The target was general secretion pathway protein GspF from a Gammaproteobacteria bacterium.

Target sequence: MMKRPATLEKYIDLVEQALFEVEELRFSVEFDEEFMEGALNFVDILEQQLTDLLSSLKEDRYEFGNEDLPFMTIVKGQSNLILPFKGLLNLINNTHRKGLETAAE

Starting minibinder sequence: MRRERNREEIEILERLIEEAERGEDIELARALLAFIASRLAAGPPEFQWALYRARAALREIELERELSA

A model of the two together, with the target as the first chain:
Amino acid sequence: MMKRPATLEKYIDLVEQALFEVEELRFSVEFDEEFMEGALNFVDILEQQLTDLLSSLKEDRYEFGNEDLPFMTIVKGQSNLILPFKGLLNLINNTHRKGLETAAE
Amino acid sequence: MRRERNREEIEILERLIEEAERGEDIELARALLAFIASRLAAGPPEFQWALYRARAALREIELERELSA
Repeated sequence: MMKRPATLEKYIDLVEQALFEVEELRFSVEFDEEFMEGALNFVDILEQQLTDLLSSLKEDRYEFGNEDLPFMTIVKGQSNLILPFKGLLNLINNTHRKGLETAAE
Repeated sequence: MRRERNREEIEILERLIEEAERGEDIELARALLAFIASRLAAGPPEFQWALYRARAALREIELERELSA
């Protein structure tokens, strides 16, 4: 079980890591057009949704909330085979819904 | 024919990746995925998706180790 980040800076790092994973996925889809043609549909959307989140975090417009982030529709709709970084995306969403990890006090 | 063998091999390797991900021994899973990735990296271009998949799984396990410690 991955612990939620304790700082906004670490949360930003996780979202940046998710964008790296999307770039790697996009690049790799080009090598297996027969198997991965459907993946292109969600990759653009996932990238945009993560980019919007990252911008809000870096521009101090971001607010934690009680509802799933928009990309969770993609997370629930794709198999682990096609989307191999669901753990990272779940962590980002859990942090959105529960806030940053507080020190045990 | 060669295409058929490569596809069968890719399917086998993808199952092994999934089995490594489901294993409860995280250190064994990491070692197995690293081995699978090294084998795939030496293979033909048809292996590139499986290579990505193995490397992505390895990165997830590394993140889990970092954030669970």

All structures and effects on binding were computed rather than measured, with each outcome reflecting a structure prediction model's assessment of the interface.

Round 1 made the binder mutations R7K and R59K, and predicted binding was far weaker than for the starting design. R7, in helix 1, had formed a salt bridge with target E34, while R59, in helix 3, had paired with target E21 and rested against F20. The variant could not be placed reliably on the target. Lysine kept both positive charges, so arginine's reach or its broad hydrogen-bonding head may have mattered at one or both sites.

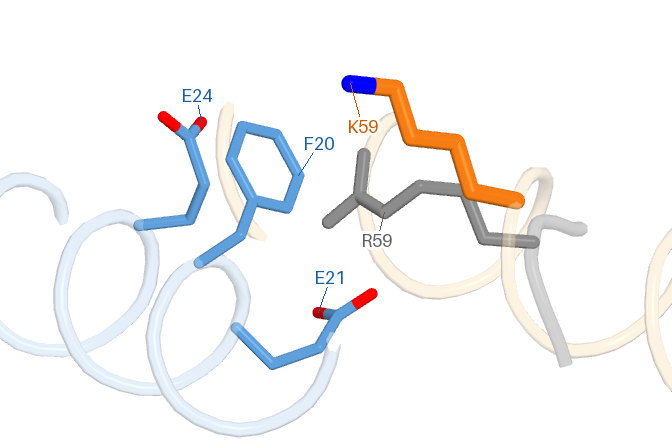
R59K overlaid on the earlier pose near target F20, E21 and E24, with the old side chain gray, the new one orange and target residues blue. In every panel, a dashed line is a polar contact in that particular model; the text follows the consensus of the predictions, so the two can differ.

In round 2, R53H, R59Y and E60Q together ranked far lower than the start. Binder R53 had touched target L81 and P84 and hydrogen-bonded to the L81 backbone. Binder E60 had lain against target F85 and bonded to the backbone of G87 and L88. No dependable pose emerged, and the loss could not be divided among the three helix 3 mutations, each of which removed a charge.

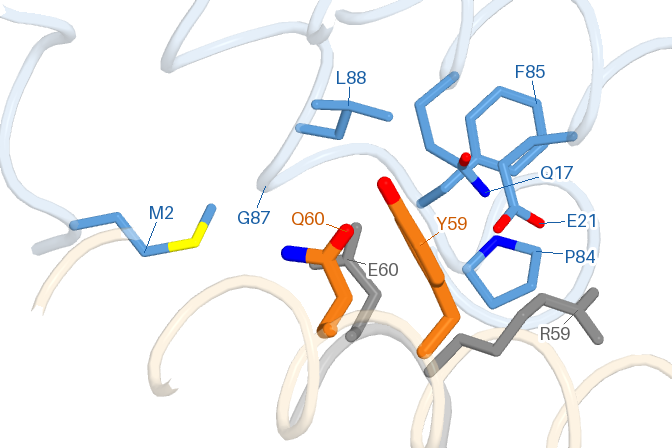
E60Q and R59Y near target E21, F85, G87 and L88.

Round 3 combined A56N, R59K and E60G, which made predicted binding much weaker. Binder A56 had sat against target P84, where asparagine may have been too large or polar. Glycine at 60 removed the side chain beside target F85 and could also have loosened helix 3. Both ideas remained inferences, since the variant's placement was uncertain.

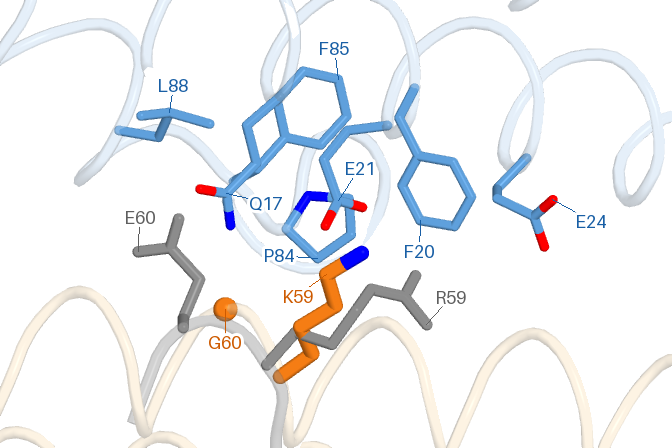
E60G and R59K overlaid on the earlier pose near target F20, E21, F85 and L88.

L63H, alone in round 4, ranked far lower. This helix 3 leucine had nestled against target M2 and L88, both nonpolar. There was no trustworthy pose to inspect, but a rigid, polar imidazole probably suited that greasy patch poorly.

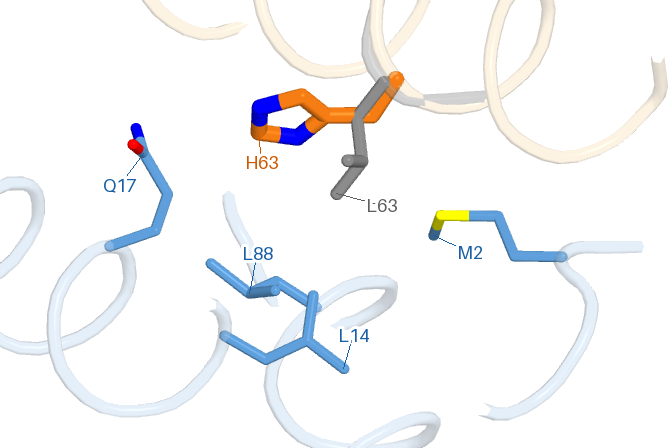
L63H beside target M2, L14, Q17 and L88.

Round 5 tried R3K, R53F and S68K, and predicted binding was again far weaker. Binder R3 had made no lasting contact, whereas R53 and S68 had hydrogen-bonded to the target backbone at L81 and M1, respectively. A phenylalanine side chain offered no hydrogen-bond donor, a possible cost, though the variant had no clear binding mode. The start remained the running best.

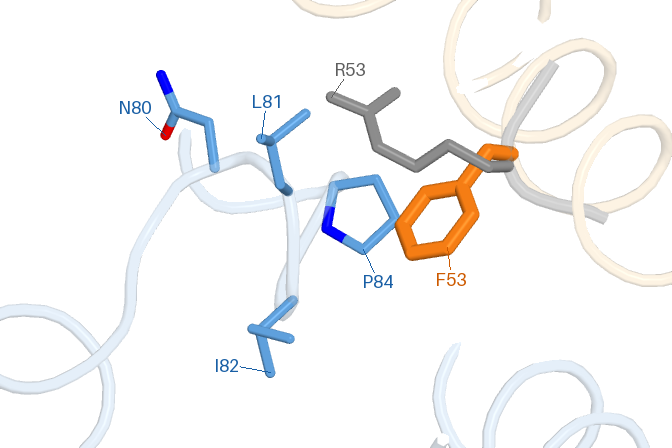
R53F beside target N80, L81, I82 and P84.

With E60M in round 6, predicted binding was stronger, and the variant became the running best. Methionine gave up glutamate's hydrogen bonds to the backbone of target G87 and L88 and settled against E21, F85 and L88. Binder L63 also gained contact with target L14. A flexible, nonpolar chain plausibly fitted between the target's phenylalanine and leucine better than a carboxylate, which would be costly to remove from water.

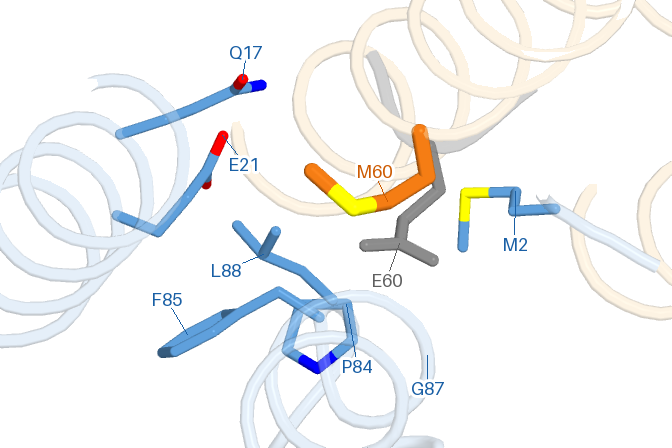
E60M among target E21, F85, G87 and L88.

Round 7 added R7M, Y52F and E66R, leaving predicted binding about the same, so none was kept. Binder R7 no longer had a persistent contact, and methionine there only grazed target D32. Binder F52 kept the tyrosine's contacts with target E24, L25, S28 and P84 and added F85. Meanwhile, E66R traded a salt bridge with target K10 for a faint touch on Q17, and binder R53 lost a hydrogen bond to the target N80 backbone. Gains and losses may have cancelled.

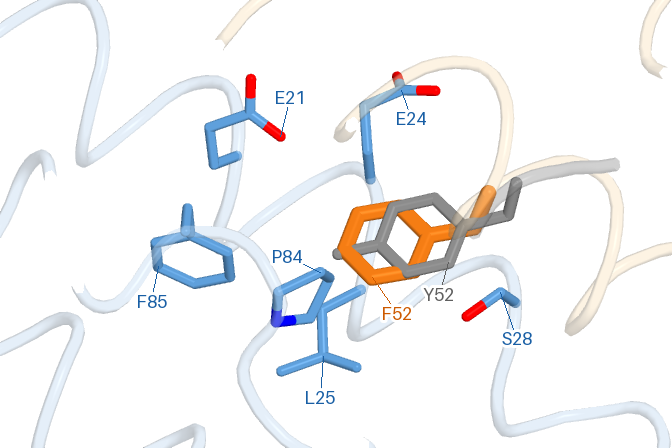
Y52F among target E24, L25, S28, P84 and F85.

The pair A56E and M60R ranked far below the running best in round 8. Both put charges where nonpolar binder residues had met the target, A56 at P84 and M60 at E21, F85 and L88. Burying charge on this largely hydrophobic surface was a likely penalty, although the new contacts could not be established.

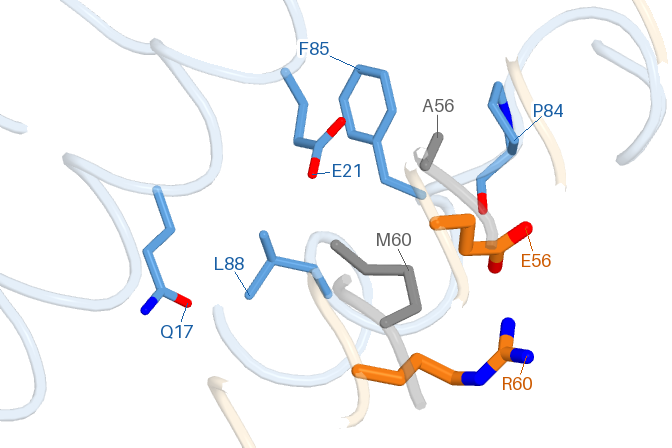
M60R and A56E near target E21, P84, F85 and L88.

Round 9 introduced R53H and R59K, with much weaker predicted binding and no reliable pose. Binder R53 had reached the backbone of target N80 and touched P84, and binder R59 had engaged target F20 and E21. The shorter replacements may have fallen short of these partners, but neither was tested alone.

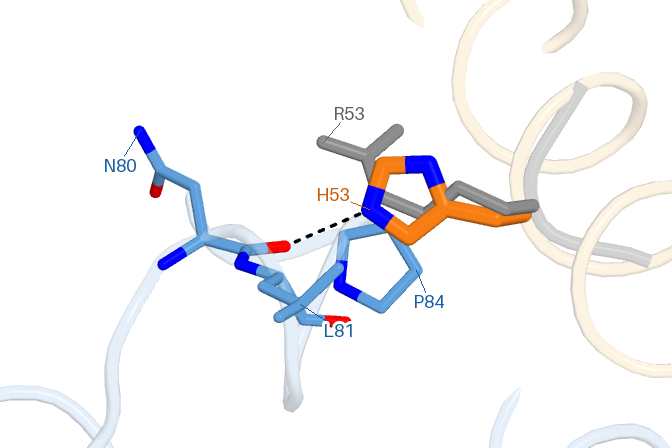
R53H beside target N80, L81 and P84.

In round 10, F35R with Y52F ranked higher, and both joined M60 in the running best. Binder position 35, in helix 2, had no consistent target contact before or after. Without the hydroxyl, the ring at 52 again added target F85 to its neighbours, suggesting a closer nonpolar fit, though neither mutation could be credited separately. Elsewhere, binder P45 met target F31 and binder W49 met target I82. Binder R55 took over the salt bridge to target E21 from R59, which also left target F20, and binder R53 lost its bond to target N80.

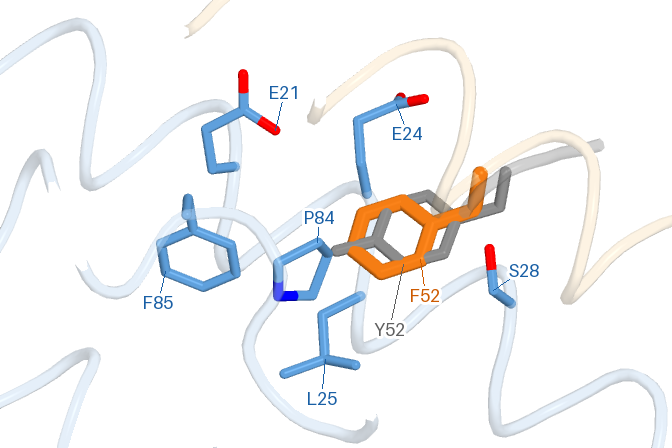
Y52F with target E21, E24, L25, S28, P84 and F85.

Round 11 brought G23A and S68N, and predicted binding was weaker. Binder position 68 went from no stable contact to hydrogen bonds with the backbone of target M1 and K3, and binder E64 also engaged M1. These added contacts did not explain the decline. Binder position 23 lay in a loop without lasting target contact, where glycine's flexibility may have helped the fold.

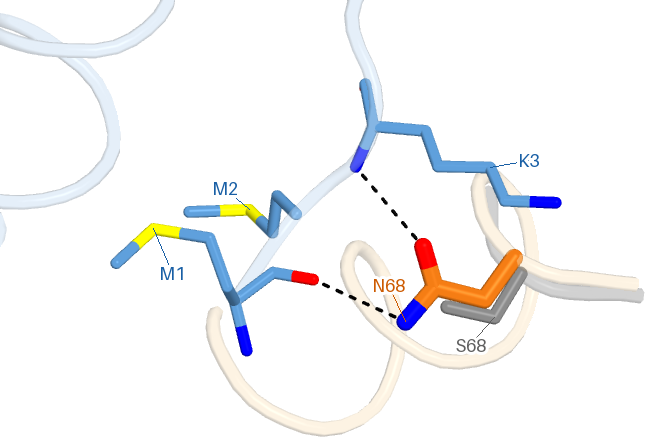
S68N beside target M1, M2 and K3.

On its own, A56S ranked lower in round 12. Serine stayed against target P84 and added a hydrogen bond to E21. That glutamate switched its salt bridge from binder R55 to R59, which left target Q17 and returned to F20. The hydroxyl may thus have disturbed a more favorable polar arrangement, at a cost its own bond did not repay.

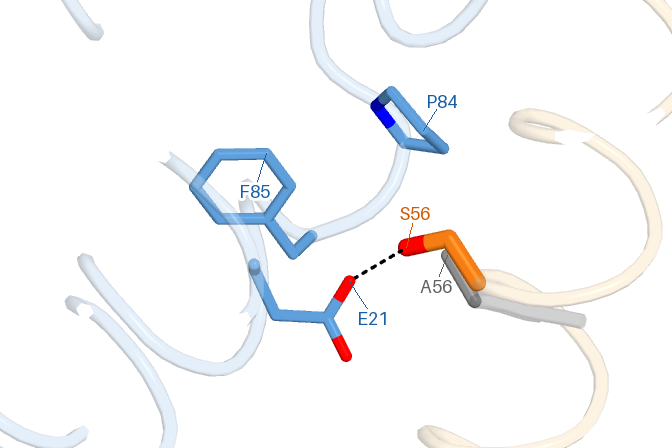
A56S near target E21, P84 and F85.

Round 13 paired E64Q with L67V, and predicted binding became far weaker. Near the end of helix 3, binder E64 had leaned on target M2, and binder L67 on M2 and K10. The variant found no convincing position on the target. Valine's shorter reach and poorer fit to a helix could have contributed, as could the lost charge at 64.

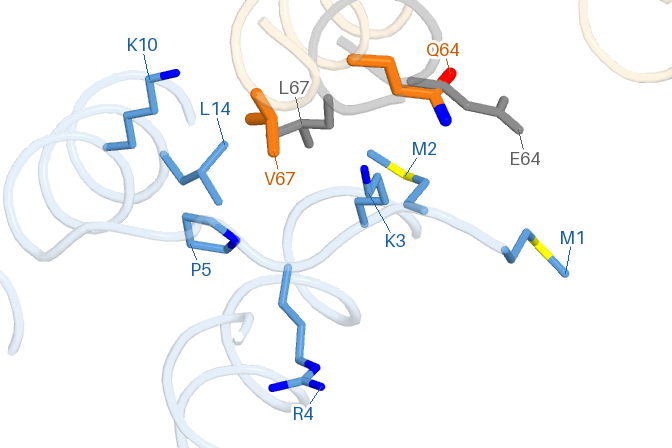
L67V and E64Q near target M1, M2, P5 and K10.

W49L and M60Y, tried in round 14, ranked far lower. Binder W49 had spanned target L25, S28 and I82, a surface that leucine would probably cover less fully. A stiff tyrosine ring may also have crowded the space that binder M60 filled beside target F85 and L88. With the pose unresolved, either remained possible.

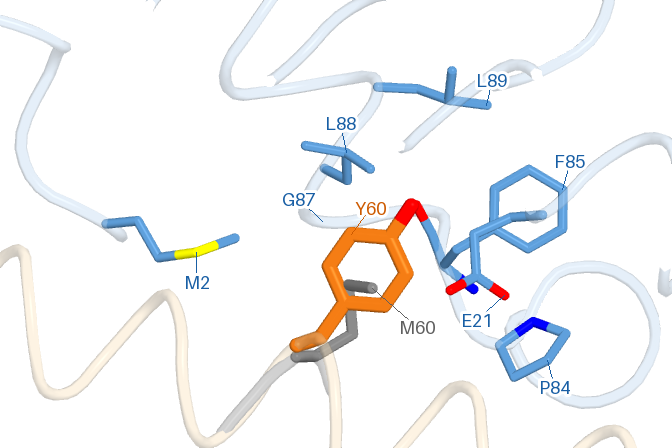
M60Y overlaid on the earlier pose near target E21, F85 and L88.

For R59Y and L67H in round 15, predicted binding was much weaker. Binder R59 had been touching and hydrogen-bonding to target Q17, while binder L67 lay along target M2 and K10. The new rings may have matched neither arginine's flexible reach nor leucine's nonpolar surface, but no firm placement was available to show this.

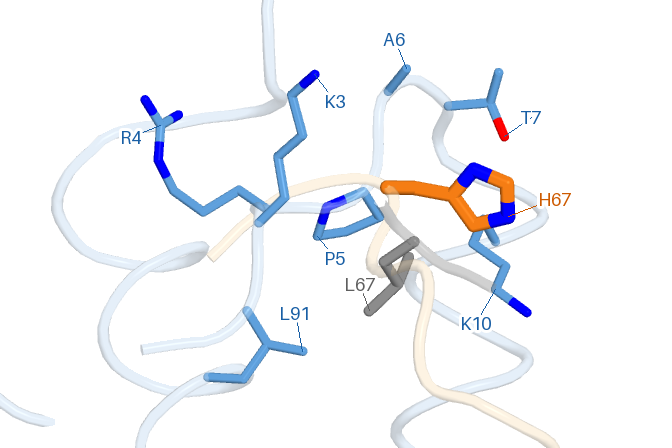
L67H overlaid on the earlier pose near target K3, P5, K10 and L91.

Round 16 made Q48W, F52Y and R59S, and the design ranked far lower. Tryptophan at binder position 48 kept target F31 and added S28. However, tyrosine at 52 lost target F85, and serine at 59 only brushed target Q17 and E21, without the former hydrogen bond. Binder P45 and L63 also let go of target F31 and L88, respectively, although L63 picked up M2. The losses along the interface apparently outweighed any local gain.

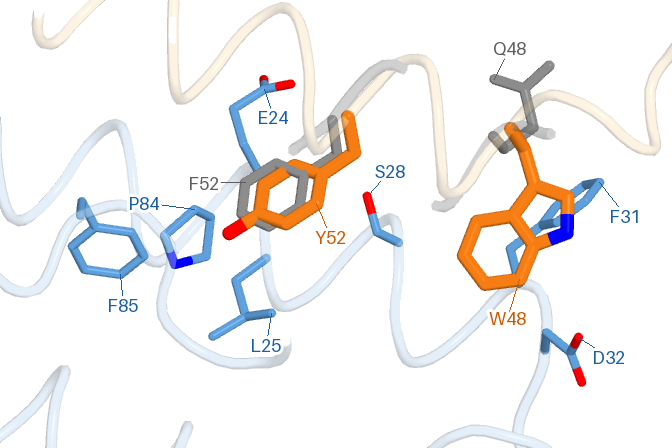
F52Y and Q48W near target L25, S28, F31, P84 and F85.

The single mutation A56R in round 17 left predicted binding far weaker. Alanine's methyl group had fitted against target P84, and the arginine variant could not be positioned with any certainty. Together with the milder setback from serine, this suggested a tight site suited to a small, nonpolar side chain.

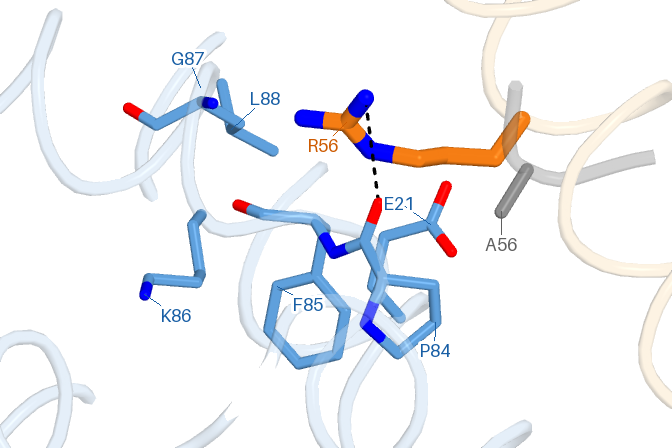
A56R beside target E21, P84, F85 and L88.

Round 18 combined R2Q, Q48I and S68N, which ranked higher and became the running best. Binder position 2 made no regular target contact with either side chain. Isoleucine at 48 extended the contact from target F31 to F27 and S28, plausibly because a branched hydrocarbon suited those aromatic rings. Binder N68 bonded to the backbone of target M1 and K3, and binder E64 engaged M1. The same terminal contacts had accompanied a lower rank in round 11, so they did not guarantee a gain, and no mutation here was isolated.

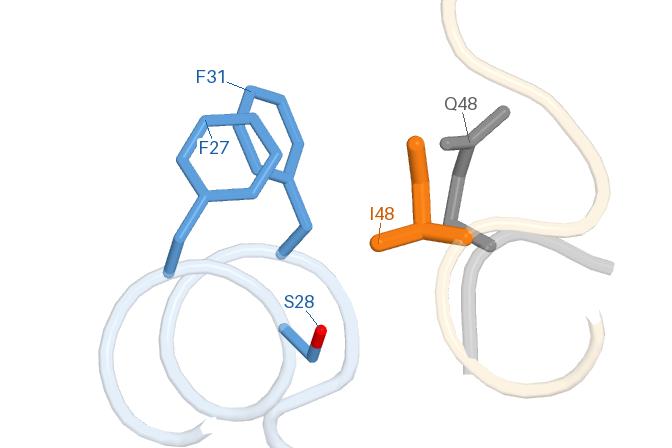
Q48I beside target F27, S28 and F31.

In round 19, M60E restored the starting residue, and predicted binding was far weaker. Glutamate touched target M2 and G87 but lost methionine's contacts with E21, F85 and L88. Binder R53 and R59 lost their hydrogen bonds to target L81 and Q17, and the salt bridge with target E21 moved from binder R55 back to R59. This supported the inference from round 6 that the site preferred nonpolar packing, and M60 stayed.

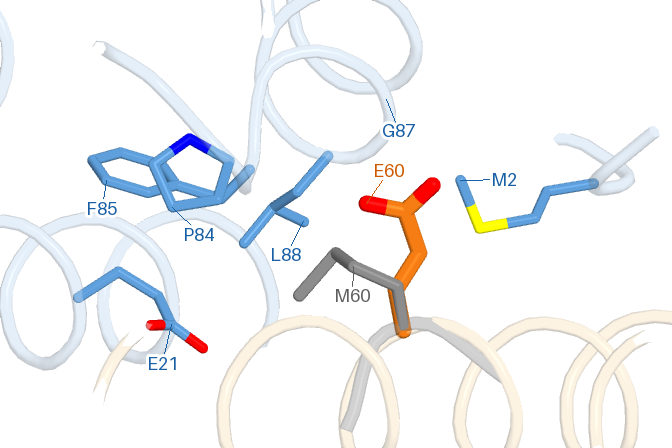
M60E among target M2, E21, F85, G87 and L88.

The overall best was the round 18 design, which carried R2Q, F35R, Q48I, Y52F, E60M and S68N. It ranked far higher than the start, and its interface was predicted with confidence.

Final sequence: MQRERNREEIEILERLIEEAERGEDIELARALLARIASRLAAGPPEFIWALFRARAALRMIELERELNA

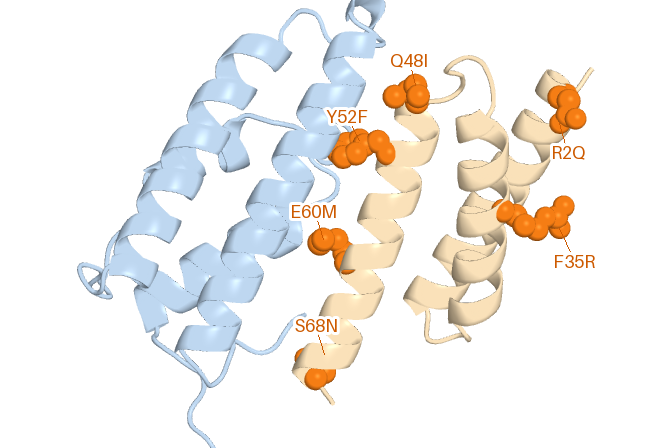
The final complex, with the target pale blue, the binder pale orange and side chains that differ from the start as orange spheres.

The predictions favored a binder that presented a largely nonpolar face of helix 3 to GspF. Single mutations gave the clearest evidence: flexible methionine at 60 against target F85 and L88, small alanine at 56 against P84, and leucine at 63 against L88. Combined mutations gave more tentative support to isoleucine at 48 by target F27 and F31, tryptophan at 49 by L25 and I82, phenylalanine at 52 by L25, P84 and F85, and leucine at 67 by M2 and K10.

Around that face, the best design used long arginines at 53, 55 and 59 to reach the target's L81 backbone, E21 and Q17, while binder E64 and N68 bonded to the target's N-terminal backbone. Every variant that replaced binder R53 or R59 ranked far lower, though always with other mutations present. The predictions argued against charge at 60, larger or polar residues at 56 and histidine at 63, and against assuming that an extra hydrogen bond would make predicted binding stronger.